Mutating a nanobody against a Desulfovermiculus coiled-coil protein

The target was a coiled coil domain-containing protein from Desulfovermiculus.

Target sequence: MRTREEYIQDLKEKLDELNSKIDELQLQGKLAEMESRQEYEQQVQKFTDRRDEILERLNKMRDSSDEAWEDLRKGVDQAWSHLKEAFEQARSHFK

Starting nanobody, numbered sequentially along its chain: QVQLQESGGGLVQAGGSLRLSCAASGRINSSHVIGWFRQAPGKEREFVAAINLGDGITYDADSVKGRFAISRDNAKNTVYLQMNSLKPEDTAVYYCAAQYHGSRVTNPLLYIYWGQGTQVTVSS

Computed backbone of the complex, before any changes:
Amino acid sequence: MRTREEYIQDLKEKLDELNSKIDELQLQGKLAEMESRQEYEQQVQKFTDRRDEILERLNKMRDSSDEAWEDLRKGVDQAWSHLKEAFEQARSHFK
Amino acid sequence: QVQLQESGGGLVQAGGSLRLSCAASGRINSSHVIGWFRQAPGKEREFVAAINLGDGITYDADSVKGRFAISRDNAKNTVYLQMNSLKPEDTAVYYCAAQYHGSRVTNPLLYIYWGQGTQVTVSS
Repeated sequence: MRTREEYIQDLKEKLDELNSKIDELQLQGKLAEMESRQEYEQQVQKFTDRRDEILERLNKMRDSSDEAWEDLRKGVDQAWSHLKEAFEQARSHFK
Repeated sequence: QVQLQESGGGLVQAGGSLRLSCAASGRINSSHVIGWFRQAPGKEREFVAAINLGDGITYDADSVKGRFAISRDNAKNTVYLQMNSLKPEDTAVYYCAAQYHGSRVTNPLLYIYWGQGTQVTVSS
């Protein structure tokens, strides 16, 4: 089992990668036909909000006690998995 | 990953000035916002100021408006906090932090990378 610090560092790397994909989606929206741009913008905002929810959980887990962080980690893993799946489904839909 | 290192803290008389620096390294780029927070003993971290590295738009807390100014050196990935007209209530550990663009700049829970902090002490 990874330490809390190792887990948090790995999650930060994954969030950086996901944010790059969100930025790419935002650029695709700016280049899209006018009628599609609002849908892209709404999806970018939804994923940004969910990314920020995971960031809040990450920061709370970092500040939690050693006894509490394992349960918080499970919640972060689940939220991350759902966000990643939702983003990939939405991204492929717009191609 | 992003590393942040603060410098420039110290002891200063009320009414004086200090300039804090935040040196950023690693994967910092125009999609980030750099913010300053401060924390006095027994209090929560408080937003001070932020700058969007993409468009240069700055934000500041009402408590420091007109006294503090955030700026950046585009060539060196360094962000500055100029603190003028310092008051004893400005005494705190000052932290720089980084977040992704598109988030609330005033919420410390939305910042992913943090420096270790620099102490500012304003004597009366």

The structures were computed rather than measured, so every effect on binding is a prediction too.

1. We began with L109I in the nanobody's CDR3 loop, and predicted binding was reduced relative to the starting design, our first reference. Both leucine and isoleucine lay against target Glu56 and made a backbone hydrogen bond to target Asn59. Isoleucine also reached target Lys60, but binder Tyr100 lost a bond to the backbone of target Leu15. Branching closer to the main chain may have disturbed the loop.

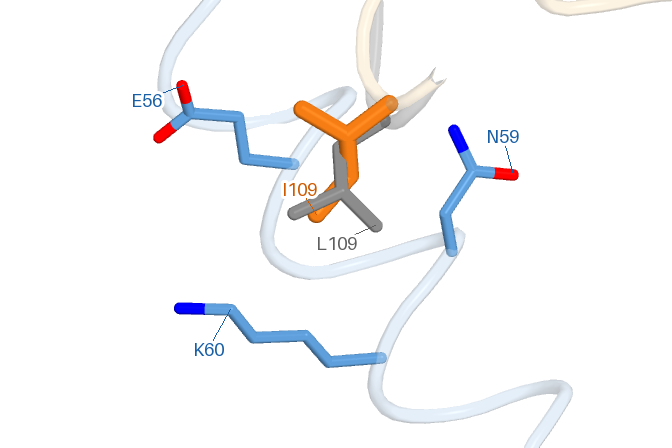
L109I beside target Glu56, Asn59 and Lys60, with the old side chain gray, the new one orange and target residues blue. Each close-up shows one of several predicted models, with close polar atoms joined by dashes; the description keeps to bonds found in a majority of the models.

2. With H32Y/H101G/I112L, computed binding went down sharply. In the binder, Tyr32 only grazed target Asp16, and Gly101 gave up a faint contact with target Arg51. Leu112 still packed against target Lys12, Leu15 and Leu55 but lost the backbone hydrogen bond to Lys12. Meanwhile, binder Tyr100 traded its bonds to target Leu15 and Asp16 for bonds to Asn19 and Asp23. This round alone could not apportion the blame.

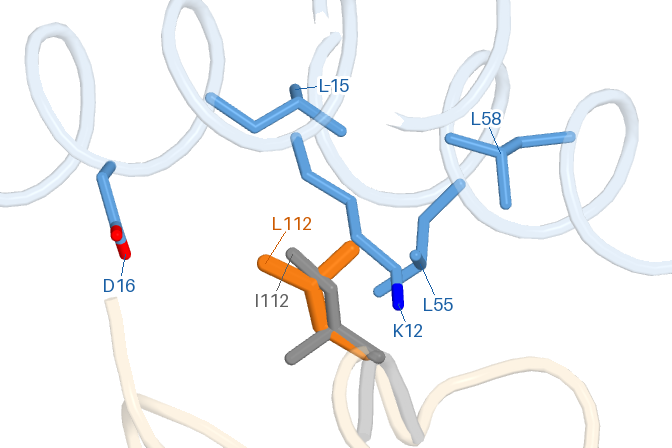
I112L among target Lys12, Leu15, Asp16, Leu55 and Leu58.

3. The L110N variant was predicted to bind more weakly than the reference. Binder Leu110 had rested against target Asp52 and Glu56, whereas asparagine offered just a hydrogen bond to Glu56. Even acidic side chains have carbon atoms to pack against, and covering them was apparently worth more here than a polar bond.

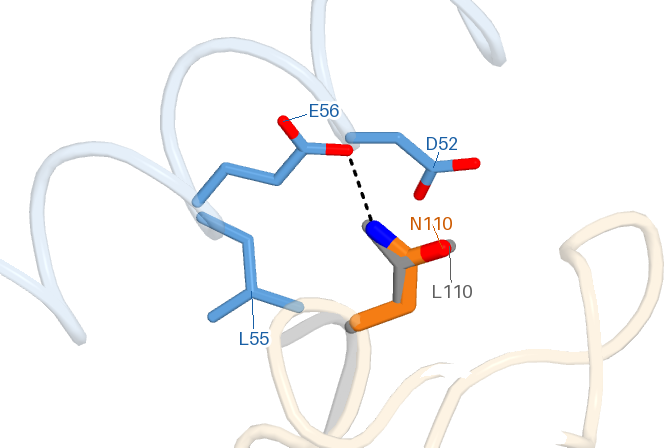
L110N next to target Asp52, Leu55 and Glu56.

4. Next came Q99G, which improved predicted binding and became the reference. Neither glutamine nor glycine made lasting contact with the target, so the effect was presumably indirect, perhaps through a backbone freer to settle. Binder Ser31 gained a hydrogen bond to target Asn19, and binder Tyr113 gained packing against target Asp16. In exchange, binder Ser103 lost its bonds to target Arg51 and Asp52, and binder Tyr100 its bond to the target's Leu15 backbone.

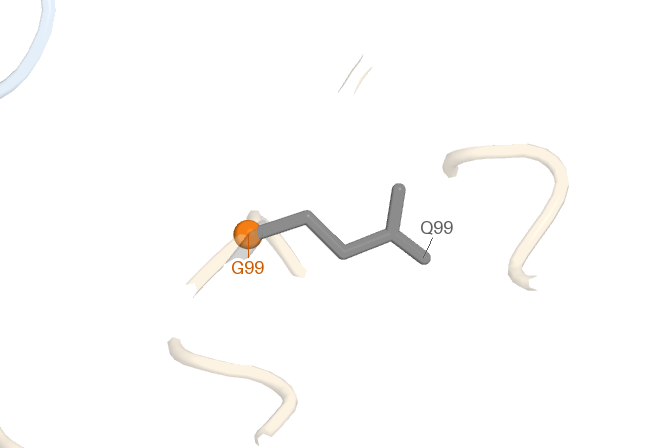
Q99G, with no target residue near enough to be drawn.

5. Added to the Gly99 reference, N107I/L110S/I112L was expected to hurt binding badly. Binder position 107 lost its light touch on target Glu56, and Ser110 merely brushed target Leu55 where leucine had packed against Asp52. Binder Leu112 lost both the packing on target Leu15 and the backbone bond to Lys12. Thinner packing at two sites was a plausible cause, despite a new contact between binder Leu109 and target Lys60.

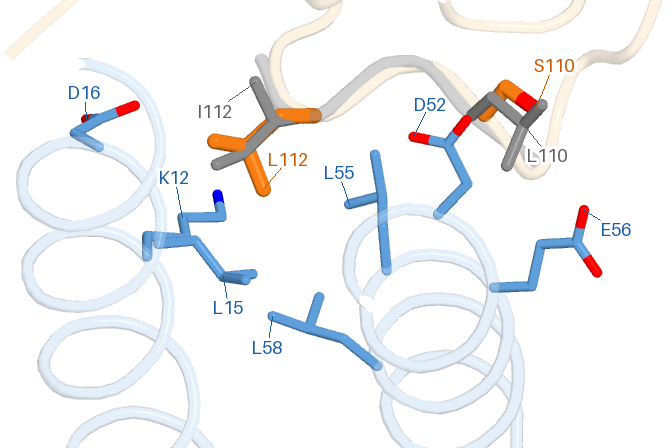
I112L and L110S with target Lys12, Leu15, Asp52, Leu55 and nearby residues.

6. For Y100V/N107S/L110V, predicted binding was greatly reduced. In the reference, binder Tyr100 lay against target Leu15, Asp16, Asn19, Arg51 and Leu55, and hydrogen-bonded to both the side chain and backbone of Asp16. Valine reached only Asn19 and Arg51. Binder Ser107 made no stable contact, Val110 only skimmed the target, and the nanobody shifted position. New interactions, including a salt bridge from binder Arg27 to target Glu17, evidently did not compensate.

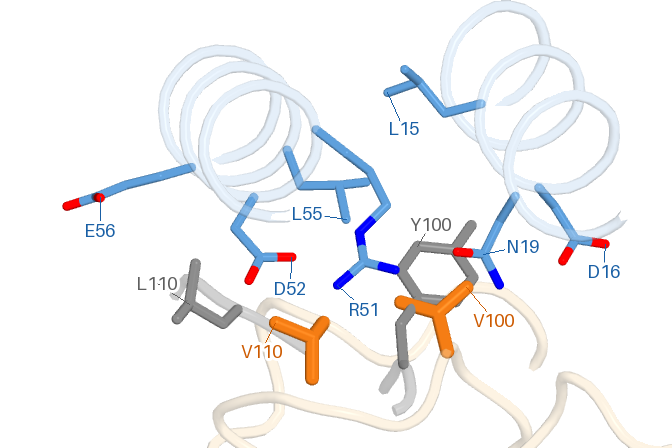
Y100V and L110V facing target Asp16, Asn19, Arg51, Asp52 and Leu55.

7. Y100V on its own also sent computed binding steeply down. Valine again kept only the packing against target Asn19 and Arg51. Three more hydrogen bonds disappeared, from binder Ser31, His101 and Tyr111 to target Asn19, Arg51 and Asn59 respectively, although others formed. The tyrosine seemed to span two helical stretches of the target while holding other binder residues in place.

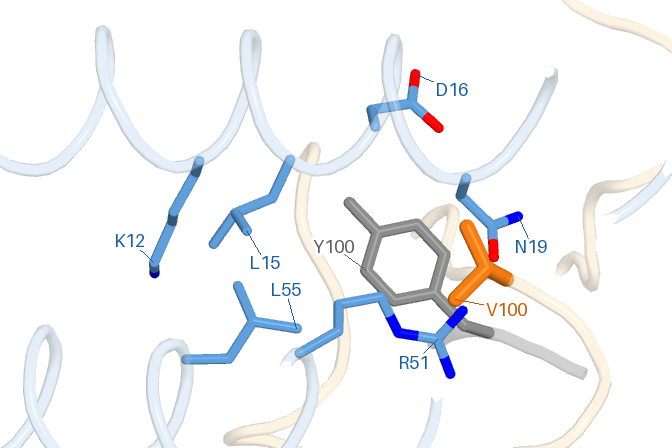
Y100V amid target Leu15, Asp16, Asn19, Arg51 and Leu55.

8. The mutation Y113D was expected to hurt binding. Binder Tyr113 had packed against target Lys12 and Asp16 and hydrogen-bonded to Asp16. Aspartate replaced all of this with a salt bridge to Lys12. That pairing looked attractive, but it cost the ring and put a negative charge near the acidic Asp16, which probably outweighed the gain.

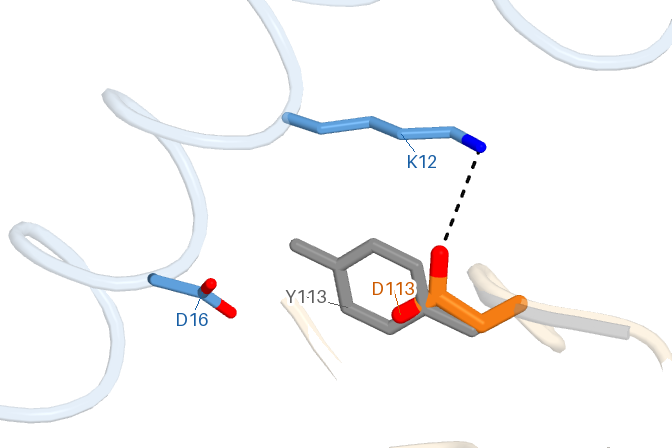
Y113D beside target Lys12 and Asp16.

9. When I112L was tried alone, predicted binding was reduced. Leucine kept contact with target Lys12 and Leu55 and reached Leu58, but lost Leu15 and the backbone hydrogen bond to Lys12. The two side chains have the same atoms, so this hydrophobic patch appeared to select for shape. The mutation may therefore have contributed to the larger losses in rounds 2 and 5.

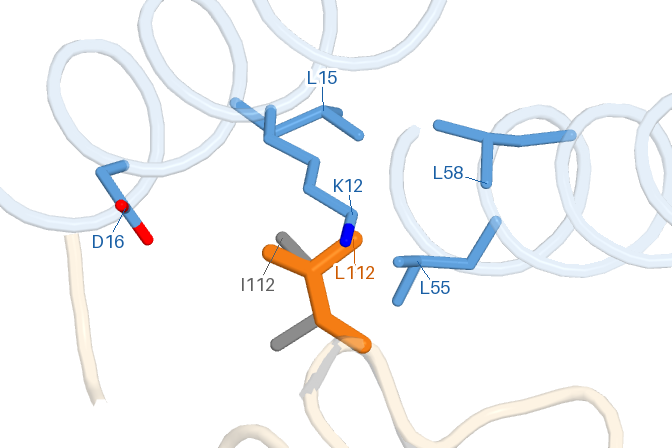
I112L surrounded by target Lys12, Leu15, Asp16, Leu55 and Leu58.

10. A nanobody carrying Y100Q was predicted to bind far more weakly. Glutamine preserved a hydrogen bond to target Asp16 and packing against Asn19 and Arg51, but no longer covered Leu15 or Leu55. The same three supporting bonds vanished as in round 7. A polar tip was evidently insufficient, suggesting that the broad aromatic ring mattered greatly.

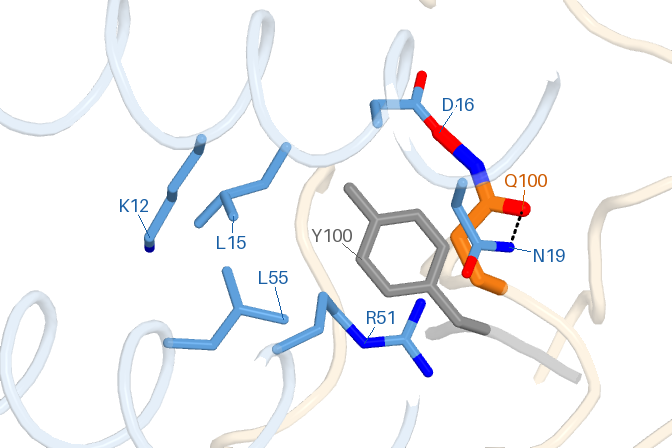
Y100Q with target Leu15, Asp16, Asn19, Arg51 and Leu55.

11. After S103R, computed binding fell a long way. Binder Ser103 had sat loosely by target Arg51 and Asp52. Arginine formed no salt bridge with Asp52 and only grazed target Gln45, while binder Ile112 lost its packing against target Leu15. A bulky, positive side chain may have fitted poorly so near Arg51 and unsettled the loop.

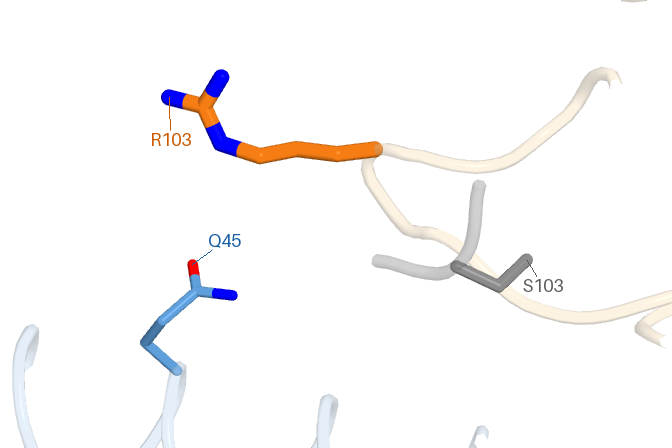
S103R near target Gln45, with the old binder laid onto the new pose.

12. Y113F lowered predicted binding. Without the hydroxyl, the binder's ring still lay against target Asp16 but could not hydrogen-bond to it, and it lost contact with target Lys12. Binder Tyr100 also lost its bond to the Asp16 backbone and its packing against target Leu55. The hydroxyl thus seemed to help position this part of the interface.

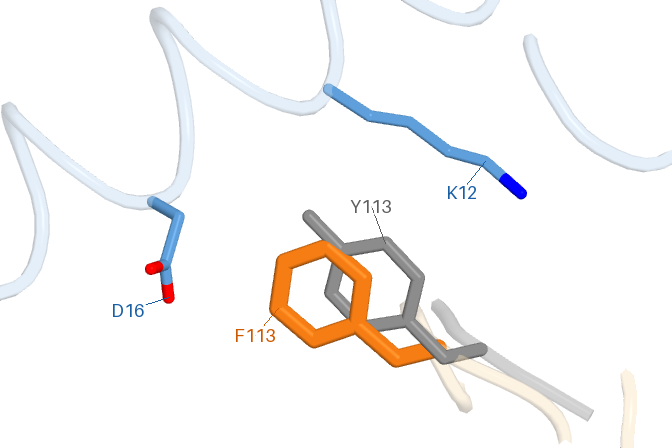
Y113F alongside target Lys12 and Asp16.

13. The combination S31I/G102T/L109Q was expected to hurt binding severely. Binder Ile31 could not keep serine's hydrogen bond to target Asn19, and Thr102 lost glycine's faint contacts with target Thr48, Arg51 and Asp52. Binder Gln109 retained leucine's interactions with target Glu56 and Asn59. Backbone bonds from binder His101 and Tyr111 also disappeared. The contacts cast more suspicion on positions 31 and 102, without isolating either.

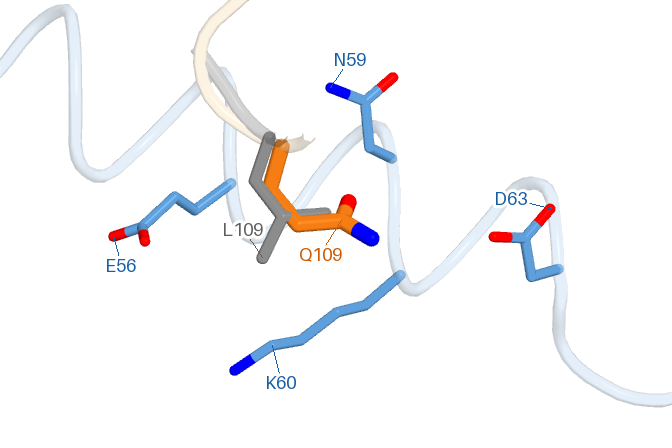
L109Q by target Glu56, Asn59, Lys60 and Asp63.

14. With Y113K, the nanobody was predicted to bind more weakly. Lysine might have paired with target Asp16, yet it found no steady partner, possibly because target Lys12 was also close. Next door, binder Ile112 lost its packing against target Lys12 and Leu15. Neither a negative nor a positive charge had matched tyrosine here.

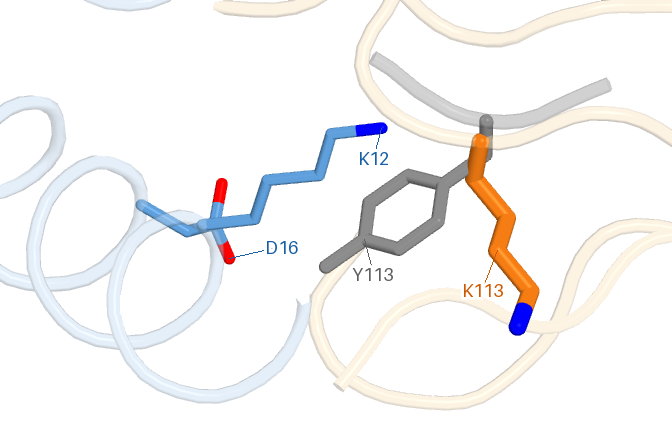
Y113K near target Lys12 and Asp16.

15. Y113W brought a large drop in computed binding. Although aromatic, tryptophan made no persistent contact with the target, and binder Ile112 again came away from target Leu15. The larger ring probably could not sit as tyrosine had. Binder Ser103 regained its bonds to target Arg51 and Asp52, as in rounds 8 to 10, so those bonds were a poor guide to the outcome.

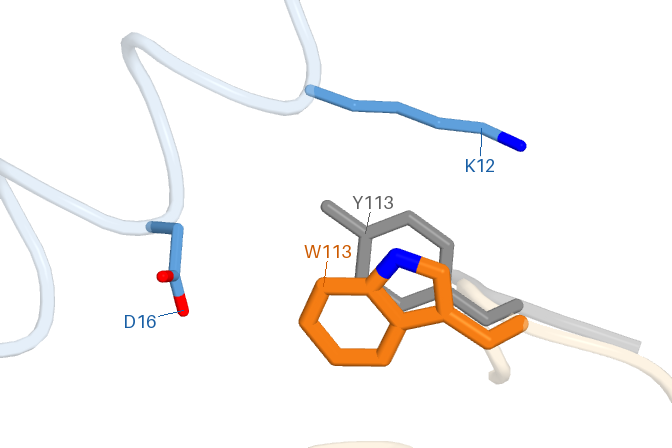
Y113W with target Lys12 and Asp16.

16. Taken alone, G102T strongly reduced predicted binding. Threonine added a hydrogen bond to target Asp52, and binder Arg104 gained a salt bridge to target Glu56. However, packing was lost between binder Ile112 and target Leu15, and between binder Tyr113 and target Asp16. A branched residue in place of glycine may have reshaped the loop at the expense of more valuable contacts. This mutation could have accounted for much of the loss in round 13.

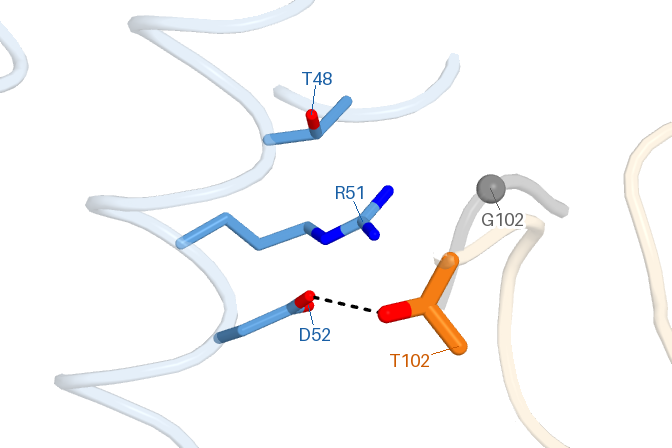
G102T opposite target Thr48, Arg51 and Asp52.

17. The combination S31T/G102R/S103A was predicted to bind more tightly and became the reference, keeping Gly99. Binder Thr31 preserved the hydrogen bond to target Asn19 and added packing against Asp23. Binder Arg102 reached a fresh patch of the target, forming a salt bridge with Glu41, lying against Val44 and hydrogen-bonding to Gln45. Binder Ala103, like serine, only brushed target Arg51 and Asp52. Arginine's long stem and charged tip looked well suited to that patch, but the gain belonged to the three mutations together.

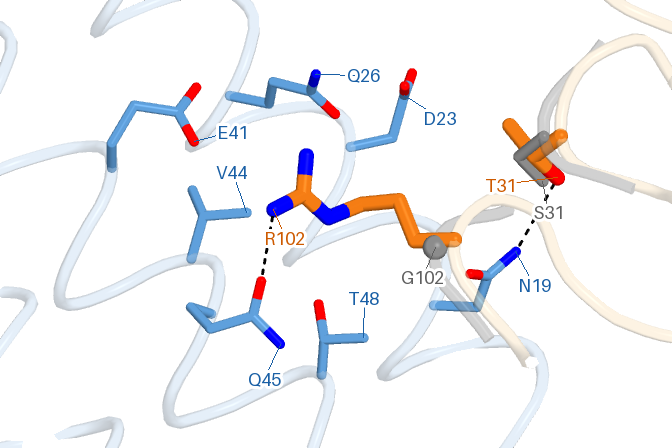
G102R and S31T with target Asn19, Asp23, Glu41, Val44 and Gln45.

18. Against this new reference, Y100E/R102S/I112V drove computed binding far down. The complex could not be modelled reliably, so the new contacts were unknown. The mutations removed the binder's Tyr100 ring, took away the arginine that had reached target Glu41, and shortened Ile112. Repulsion between the new glutamate and target Asp16 was possible, but only as an inference from the earlier structure.

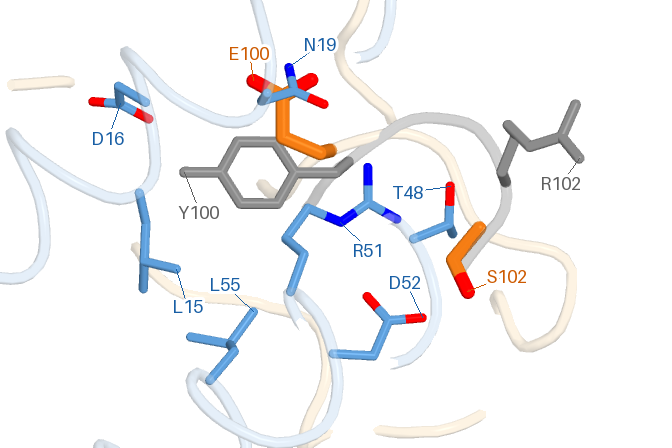
Y100E and R102S laid onto the earlier design's pose, near target Asp16, Asn19, Thr48, Arg51 and Asp52.

19. Y100E/L110N/I112N was likewise expected to hurt binding greatly, and the reference stood. Again, no trustworthy placement emerged to explain the result. The binder's Tyr100 and Ile112 had both covered target Leu15 and Leu55, while its Leu110 had rested on target Asp52 and Glu56. Making all three strongly polar probably stripped away much of the central packing.

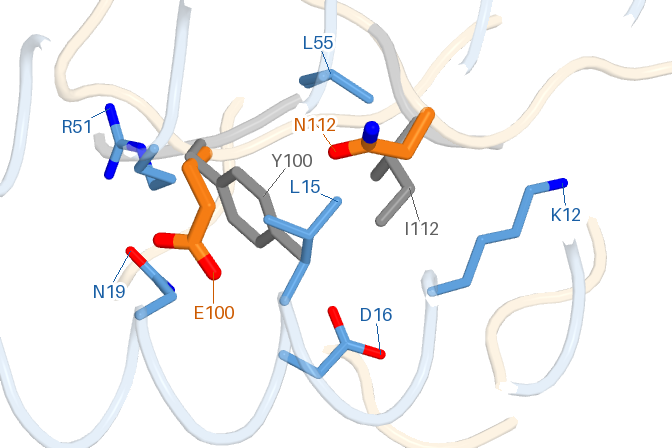
Y100E and I112N laid onto the earlier design's pose, among target Lys12, Leu15, Asp16, Arg51 and Leu55.

The best design overall came from round 17 and carried S31T/Q99G/G102R/S103A. It was predicted to bind more tightly than the starting nanobody, and its interface was modelled with confidence.

Final sequence: QVQLQESGGGLVQAGGSLRLSCAASGRINSTHVIGWFRQAPGKEREFVAAINLGDGITYDADSVKGRFAISRDNAKNTVYLQMNSLKPEDTAVYYCAAGYHRARVTNPLLYIYWGQGTQVTVSS

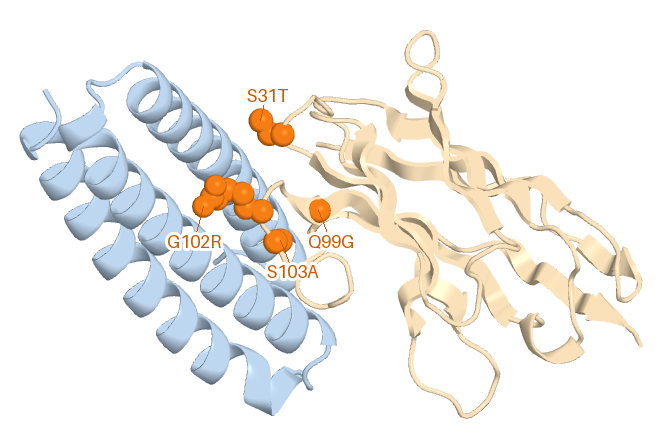
The whole final complex, with the target pale blue, the binder pale orange and side chains that differ from the start as orange spheres.

What, then, did this target want from a binder? The predictions favored an interface carried by CDR3, with closely fitted packing at its center. Binder Tyr100 supplied a ring against target Leu15, Asn19, Arg51 and Leu55, along with hydrogen bonds to Asp16. Binder position 112 preferred isoleucine to leucine against target Lys12, Leu15 and Leu55. At binder position 113, tyrosine both packed against and bonded to target Asp16, and it outperformed every replacement tried. Leucines were favored at binder positions 109 and 110, over target Glu56 and Asp52, while the backbones of binder Leu109 and Tyr111 held target Asn59.

Around that center, the predictions favored glycine at binder position 99 and, as a set, a small hydrogen-bonding threonine at 31, a far-reaching arginine at 102 and a compact alanine at 103. They argued against removing the ring at 100, placing threonine at 102 or arginine at 103, and giving up established packing for an isolated hydrogen bond or salt bridge.